# Questions on an antibody Fv for a Halorussus VOC family protein

The target is a VOC family protein from Halorussus: MELREVAIFTDDVLTTTKFYERVVGEPEVAEESMALFDVEGVEVLVHETYDPVPGDLPCEDHYTFAVADVDEAFARLSETNLSVHREPADYDWGRSAYLRHPDGRIVEITSA

The starting Fv, numbered sequentially along each chain: VH: QVQLQESGPGLVKPSETLSLTCTVSGFQVKYFDHHWVRQAPGKGLEWLGVIKFRSGTVYNTPFTSRLTISVDTSKNQFSLKLSSVTAADTAVYYCARAELRALQHWGQGTLVTVSS VL: EIVLTQSPDFQSVTPKEKVTITCRASQSVGSNLHWYQQKPDQSPKLLIKHASTLASGIPSRFSGSGSGTDFTLTINSLEAEDAATYYCQQSYGNLGTFGQGTKLEIK

Modelled complex:
């Protein structure tokens, strides 16, 4: 399991991008609606908010961990008292599952 | 430099499926919302739908049964399929990328004619 | 469904005049209203986003105002190059509906 991405959603992409630029250095990509930073192989994505439709993921900041087998990792985790936000499913970015921390935060587990 | 380019057949027979591809450069397609808009000759702009960043699609109501918008991240492309076309589907078709929900970047448009 | 109605459909105007185009939404869209310019045989170009924010590279003679259901695009000193068709578009509720368009001609 490895940390793959940190996603940050904001209504003020330019200000947030300038902040992270001072903290971690120049972004690989910077636009009005998103910026992408590479921090030691971890992607830090700054992205505009979006309005989800039924079935979409909520627009919420989260960490993404890559694993070799999402279903196997999810099966192991469901033996614990974890809150499931989304069971493993196929998306256009890969197979992913989503867990919810008791404080409301989301963690994504995605295929490598 | 952000660029979008529509491609596909310029002539489609009635009852067949209209299929277009938007090839993008200067950005990765997976990070943005992508729209299709069309304009019949001499008419106004008609919004067809959107494929949203990390989410599904939303189609304009008249097209919900005929329209499919999809993305191919490995090819850096997104696509439109419109089934069961008639002469009323003759139009210039535009692909566009949204920023902050506004359509900031547009392709040049491609004319698709539906005729026997 | 949200219907956008522009007024007027057509206007013949003299250079240096102030031109006002209106867009009325059938229900509130907040500030989720954008304006586009389209010249013959060209792609649309974003002028104003979110009711009142000037898009990058757009001359300051263009401005937008309004919220909710009533919106206005203003050209404060019309130039000959502003002859075009203008569209409003709403983005409320994941939609992208356009108004019917307003054609400006220079006289």
């Amino acid at each position: 399991m490895e940390l793959r991405e940190v996603a940050i959603f904001t209504d003020d992409v330019l200000t947030t991008t300038k902040f992270y630029e001072r903290v971690v250095g120049e972004p690989e990509v910077a636009e009005e609606s998103m910026a992408l930073f590479d921090v030691e192989g971890v992607e830090v994505l700054v992205h505009e908010t979006y309005d989800p439709v039924p079935g979409d993921l909520p627009c919420e900041d989260h960490y993404t961990f890559a694993v070799a087998d999402v279903d196997e990792a999810f099966a192991r985790l469901s033996e614990t008292n974890l809150s499931v936000h989304r069971e493993p499913a196929d998306y256009d970015w890969g197979r992913s599952a989503y867990l919810r921390h008791p404080d409301g935060r989301i963690v994504e587990i995605t295929s490598a | 430099q952000v660029q979008l380019q529509e491609s596909g057949p310029g002539l489609v027979k009635p009852s067949e499926t209209l299929s277009l591809t938007c090839t993008v450069s200067g950005f990765q397609v997976k990070y943005f919302d992508h729209h299709w808009v069309r304009q019949a000759p001499g008419k106004g702009l008609e919004w067809l739908g959107v494929i949203k960043f990390r989410s599904g699609t939303v189609y304009n109501t008249p097209f919900t049964s005929r329209l499919t918008i999809s993305v191919d991240t490995s090819k850096n492309q997104f696509s439109l399929k419109l089934s069961s076309v008639t002469a009323a589907d003759t139009a210039v078709y535009y692909c566009a990328r949204a920023e902050l929900r506004a359509l900031q970047h547009w392709g040049q448009g491609t004319l698709v004619t539906v005729s026997s | 469904e949200i219907v956008l109605t522009q007024s007027p459909d057509f206007q013949s105007v003299t250079p240096k005049e102030k031109v006002t185009i209106t867009c009325r939404a059938s229900q509130s869209v907040g500030s989720n209203l954008h304006w586009y310019q389209q010249k013959p045989d060209q792609s649309p170009k974003l002028l104003i986003k979110h009711a009142s924010t000037l898009a990058s590279g757009i001359p300051s003679r263009f401005s937008g105002s309004g919220s909710g259901t009533d919106f206005t695009l203003t050209i404060n000193s019309l130039e000959a190059e502003d002859a075009a068709t203008y569209y409003c578009q709403q983005s409320y509720g994941n939609l992208g509906t356009f108004g019917q368009g307003t054609k400006l001609e220079i006289k």

Every structure and every effect on binding described here is computed, not measured.

## CDR-H2 and CDR-H3

Q: What happens with VH F53L/V58I and VL K49H?

A: They are predicted to weaken binding greatly, and the variant cannot be placed reliably. VH F53 originally rests against target F9, L45, H47 and Y50, VH V58 grazes target V53, and VL K49 pairs with target E32. Losing either the ring or the charge could matter.

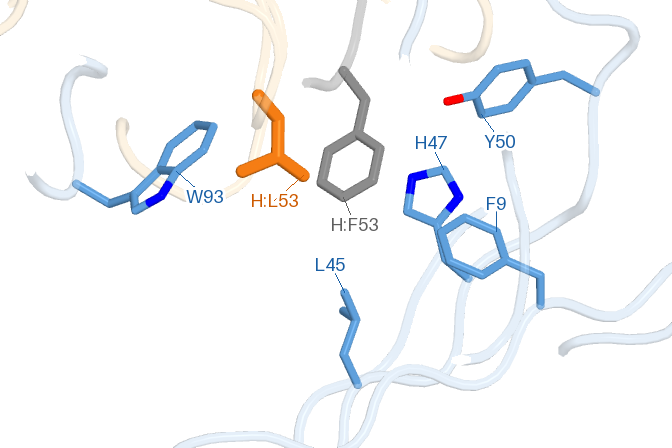
VH F53L, old side chain gray and new orange, with target F9, L45, H47 and Y50 in blue. Each close-up shows one of several predicted models, with close polar atoms joined by dashes; the text follows the consensus of the predictions, so the two can differ.

Q: How about VH F53I/L100R?

A: This variant is far inferior by the score, with no dependable pose. Besides removing the ring, it puts a long, charged side chain where VH L100 lies against target S33 and E48.

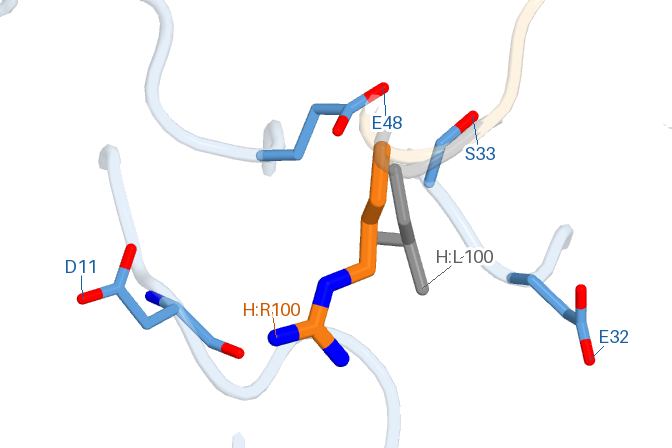
VH L100R, laid onto the earlier design's pose, near target E32, S33 and E48.

Q: What does VH K52V/L100R do?

A: Predicted binding weakens sharply, and the pose is uncertain. Valine cannot reproduce VH K52's salt bridge to target D56 or its hydrogen bond to the target D51 backbone, though L100R may also contribute.

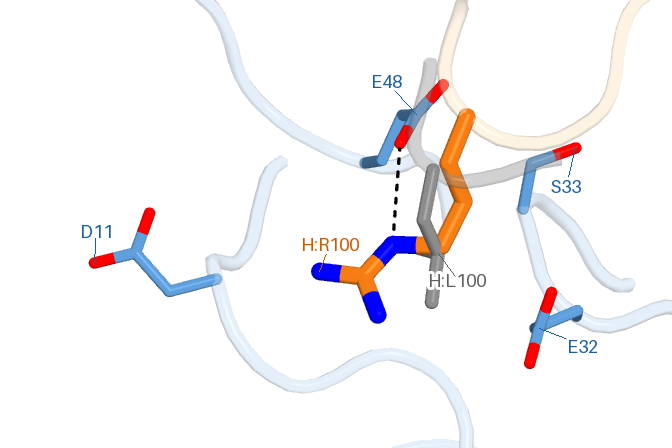
VH L100R beside target E32, S33 and E48.

Q: And VH S55A/E99D?

A: The pair is predicted to strengthen binding and becomes the best design so far. VH A55 gives up a hydrogen bond to target D56 but touches both D56 and Y50. VH D99 gains a hydrogen bond to target S33 and, while still near target E31, sits clear of E32. Together these may outweigh VH K52's lost bond to target D51.

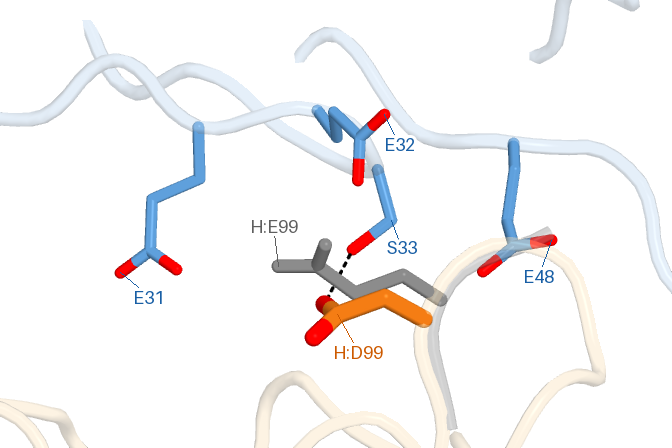
VH E99D among target E31, E32 and S33.

Q: From there, what follows from VH R54Y/A55Q/L100Q?

A: The result is inferior by the score. VH Y54 contacts target F9, L57, H62 and W93 but forfeits the salt bridge to target E5. VH Q55 loses contact with target Y50, and VH Q100 trades leucine's packing for a hydrogen bond to the target E32 backbone. The gains apparently fail to cover the losses.

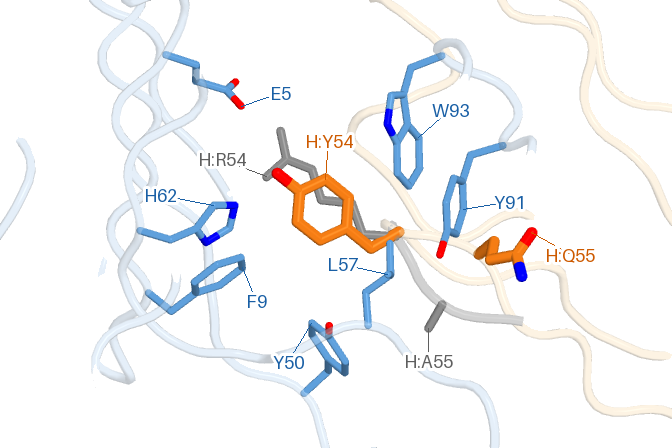
VH R54Y/A55Q with target E5, F9, Y50 and W93.

Q: How does VH F53S/G56D/D99I fare?

A: It is predicted to weaken binding greatly, and no trustworthy pose emerges. Serine removes the ring, isoleucine's side chain cannot hydrogen-bond to target S33, and the new aspartate might repel target D56.

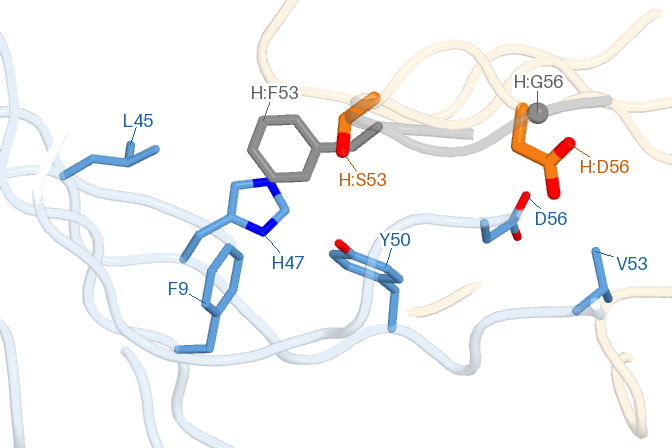
VH F53S/G56D, laid onto the earlier design's pose, near target F9, Y50 and D56.

Q: What about VH R54N/L100H?

A: Predicted binding weakens. VH N54 hydrogen-bonds to target Y50, and VH H100 adds hydrogen bonds to target E32 and E48. However, VH R54's contacts with target E5 and W93 disappear, as does VH G56's backbone bond to target D56. Extra hydrogen bonds seem insufficient compensation.

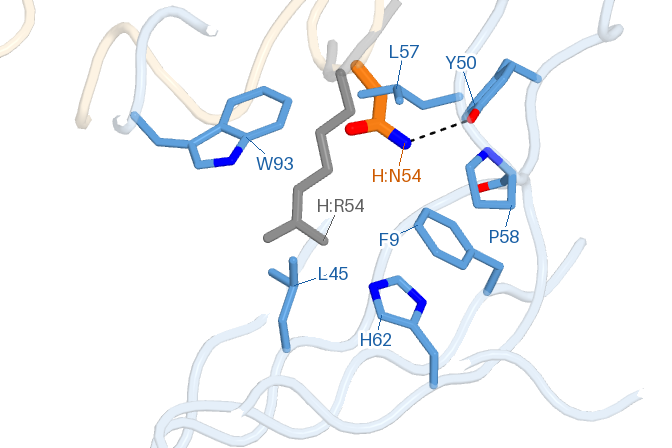
VH R54N near target Y50, L57 and W93.

## The aromatic contacts and surrounding salt bridges

Q: Where do VH Y31V/R54Y and VL N94R lead?

A: To a variant far inferior by the score, whose placement is unresolved. Valine probably cannot cover target M34, L36 and L45 as VH Y31 does. The residues that bond to target E5 and the target D51 backbone, VH R54 and VL N94, also change.

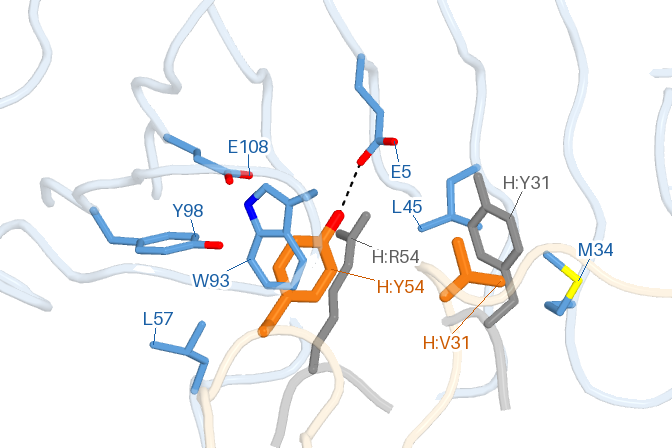
VH Y31V/R54Y with target E5, M34, L45 and W93.

Q: What comes of VH F53Y/A55L?

A: Binding is predicted to weaken greatly. Both original residues touch target Y50, so enlarging them may crowd that spot, but there is no reliable pose to confirm it.

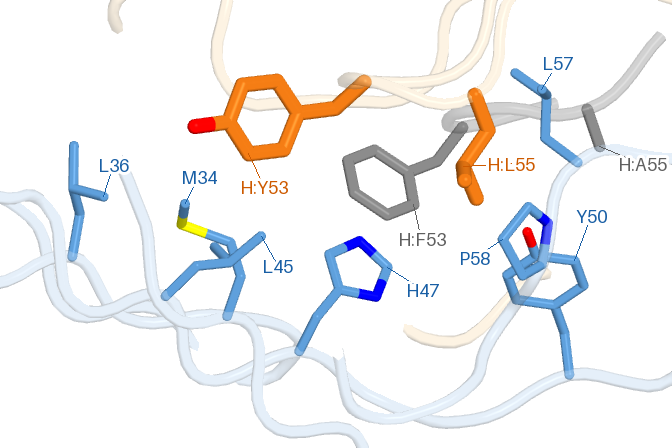
VH F53Y/A55L near target L45, H47 and Y50.

Q: And VH R54Y/R97F/L100K?

A: By the score it is far inferior, with no settled arrangement on the target. Neutral rings cannot make the salt bridges from VH R54 to target E5 and VH R97 to target E31, and lysine may disturb the packing at VH position 100.

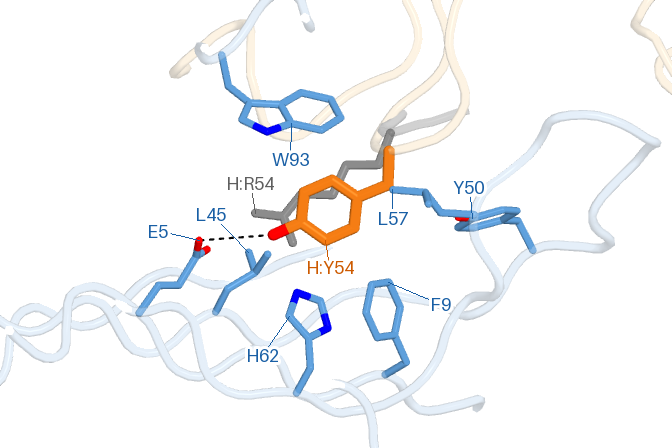
VH R54Y among target E5, F9, H62 and W93.

Q: How does VH K52F/R54H/R97N compare?

A: It is predicted to weaken binding severely, leaving the pose in doubt. The binder loses its charged partners for target D56, E5 and E31 at once, a plausible cost on this acidic surface.

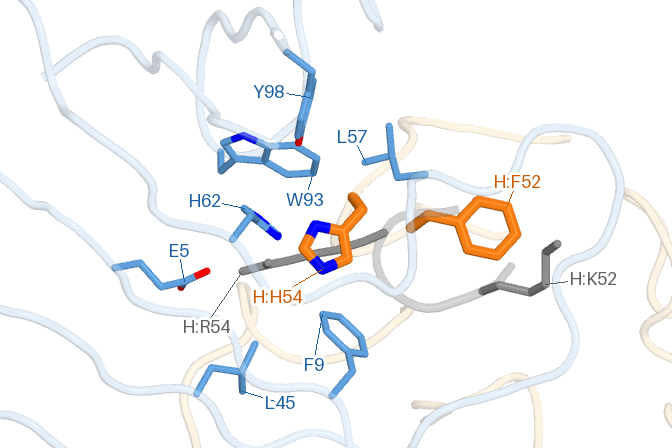
VH K52F/R54H near target E5, F9 and W93.

## Around target D56, D51 and E32

Q: What is the effect of VH A55S/Q104E with VL S91F?

A: The variant is inferior by the score. VH S55 regains its hydrogen bond to target D56, but VH G56 loses its own. VH E104 brings a negative charge near target E32, probably unfavorably. VL F91 makes no lasting contact, although VL N94 now touches target V53.

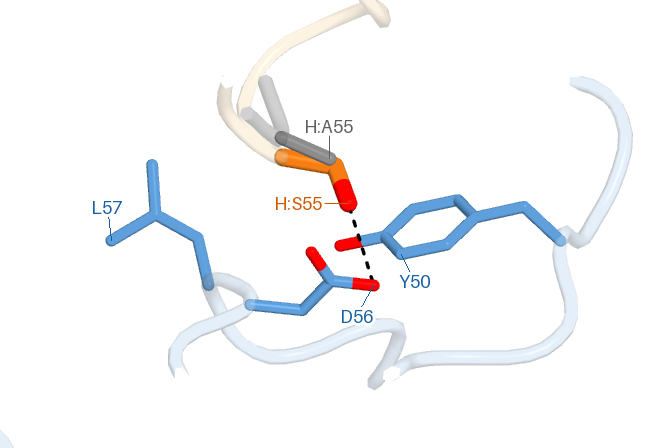
VH A55S beside target Y50, D56 and L57.

Q: What about VH K52R/R101K with VL S31N?

A: Superior by the score, this becomes the best design so far. VH R52 keeps the salt bridge to target D56. VH K101 loses arginine's bonds to target T49 and D51 and only brushes target E48, while VL position 31 has no steady contact either way. These contacts do not explain the gain.

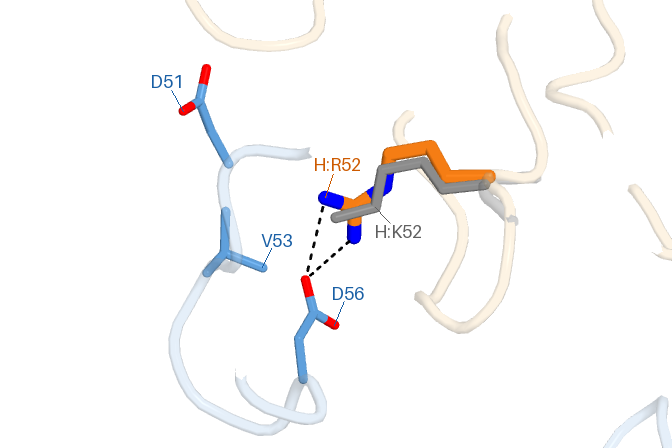
VH K52R with target D51, V53 and D56.

Q: On that background, what does VH F53M/D99G/L100D do?

A: Predicted binding weakens greatly, and the complex cannot be modelled with confidence. The ring at VH position 53 and the side-chain bond to target S33 are removed, while aspartate enters a position flanked by acidic target E32 and E48.

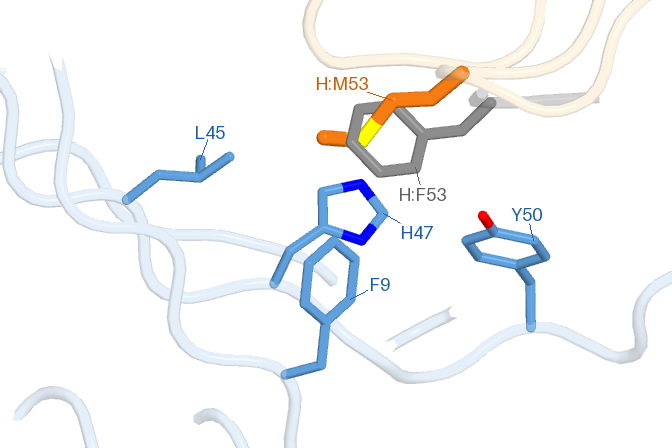
VH F53M among target F9, L45, H47 and Y50.

Q: How does VH G56H/D99K turn out?

A: It is far inferior by the score. Yet VH H56 hydrogen-bonds to target G55 and D56, where glycine had only grazed D56, and VH K99 exchanges the bond to target S33 for a salt bridge with target E32. The contacts leave so large a drop unexplained.

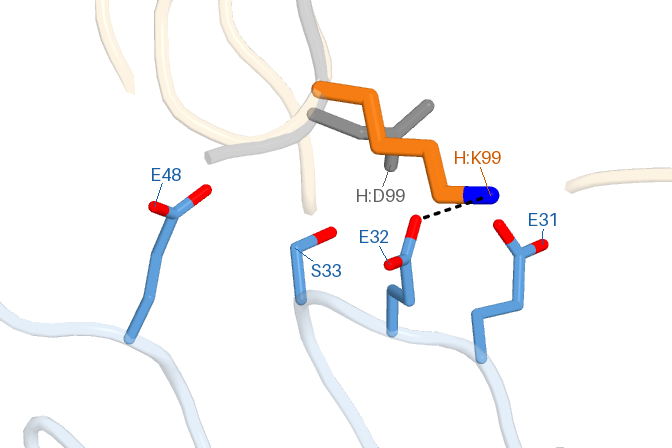
VH D99K near target E31, E32 and S33.

## CDR-L3 and the edge near target D92

Q: What happens with VH I51K/R97N and VL N94M?

A: They are predicted to weaken binding. VH K51 gains a salt bridge to target D92, but VH N97 loses the one to target E31, and VL M94 swaps a hydrogen bond to target D51 for contact with target V53. Elsewhere, VH Y31 and R54 gain contacts, but R54 releases target E5 and VH L100 loses its backbone bond to target E48. The lost pairings may matter more.

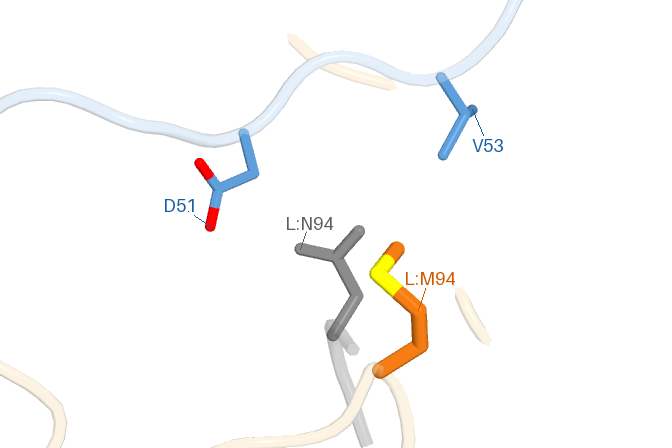
VL N94M beside target D51 and V53.

Q: And VH I51L/T57S with VL L95R?

A: This variant is predicted to strengthen binding and is kept. VH L51 skims target D92 as isoleucine did, and the other two positions have no steady target contact before or after, so the contacts offer no explanation.

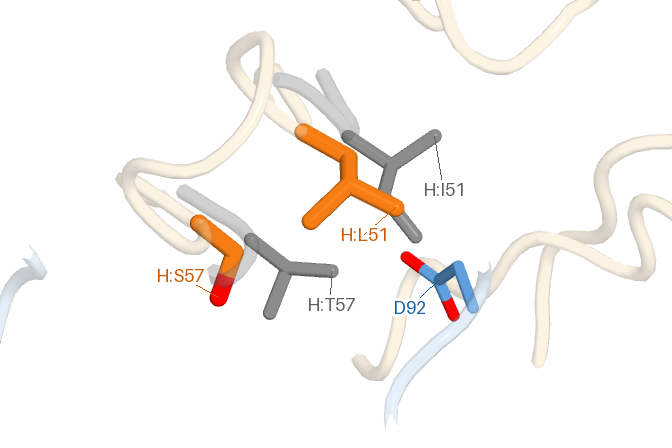
VH I51L/T57S with target D92.

## The whole interface

The overall best design carries VH I51L/K52R/S55A/T57S/E99D/R101K and VL S31N/L95R. It is far superior to the start by the score, and its interface is predicted with confidence.

Its sequence: VH: QVQLQESGPGLVKPSETLSLTCTVSGFQVKYFDHHWVRQAPGKGLEWLGVLRFRAGSVYNTPFTSRLTISVDTSKNQFSLKLSSVTAADTAVYYCARADLKALQHWGQGTLVTVSS VL: EIVLTQSPDFQSVTPKEKVTITCRASQSVGNNLHWYQQKPDQSPKLLIKHASTLASGIPSRFSGSGSGTDFTLTINSLEAEDAATYYCQQSYGNRGTFGQGTKLEIK

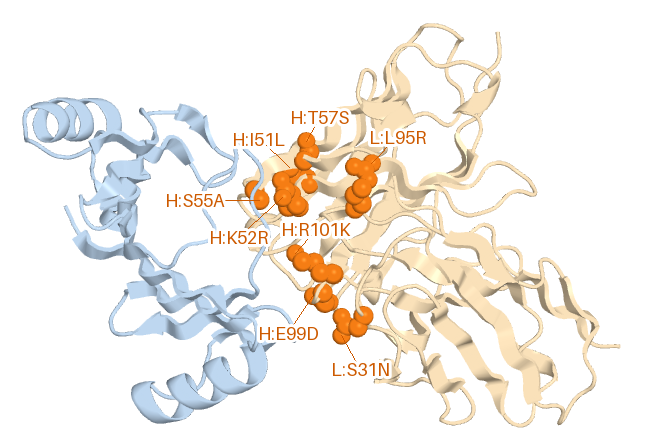
The final complex, target pale blue and binder pale orange, with side chains that differ from the start as orange spheres.

Because every variant combines mutations, preferences at single positions are inferences. The predictions favor aromatic side chains on the target's hydrophobic residues: VH Y31 on target M34, L36 and L45, the unvaried VH F32 on target M34, and VH F53 on target F9, H47 and Y50. Every variant replacing F53, even with tyrosine, is far inferior.

Around these, they favor positive side chains facing target acids: VH R54 with target E5, VH R97 with target E31, arginine or lysine at VH 52 with target D56, and VL K49 with target E32. The bridge from VH 101 to target D51 appears dispensable. They also favor small residues at VH 55 and 56, aspartate at VH 99 bonding to target S33 despite the nearby acids, leucine at VH 100, and VL N94 bonding to the target D51 backbone.

The predictions disfavor neutralizing VH 52, 54 or 97, enlarging VH 55 or 56, and making VH 100 polar or charged, even when the replacement offers new contacts.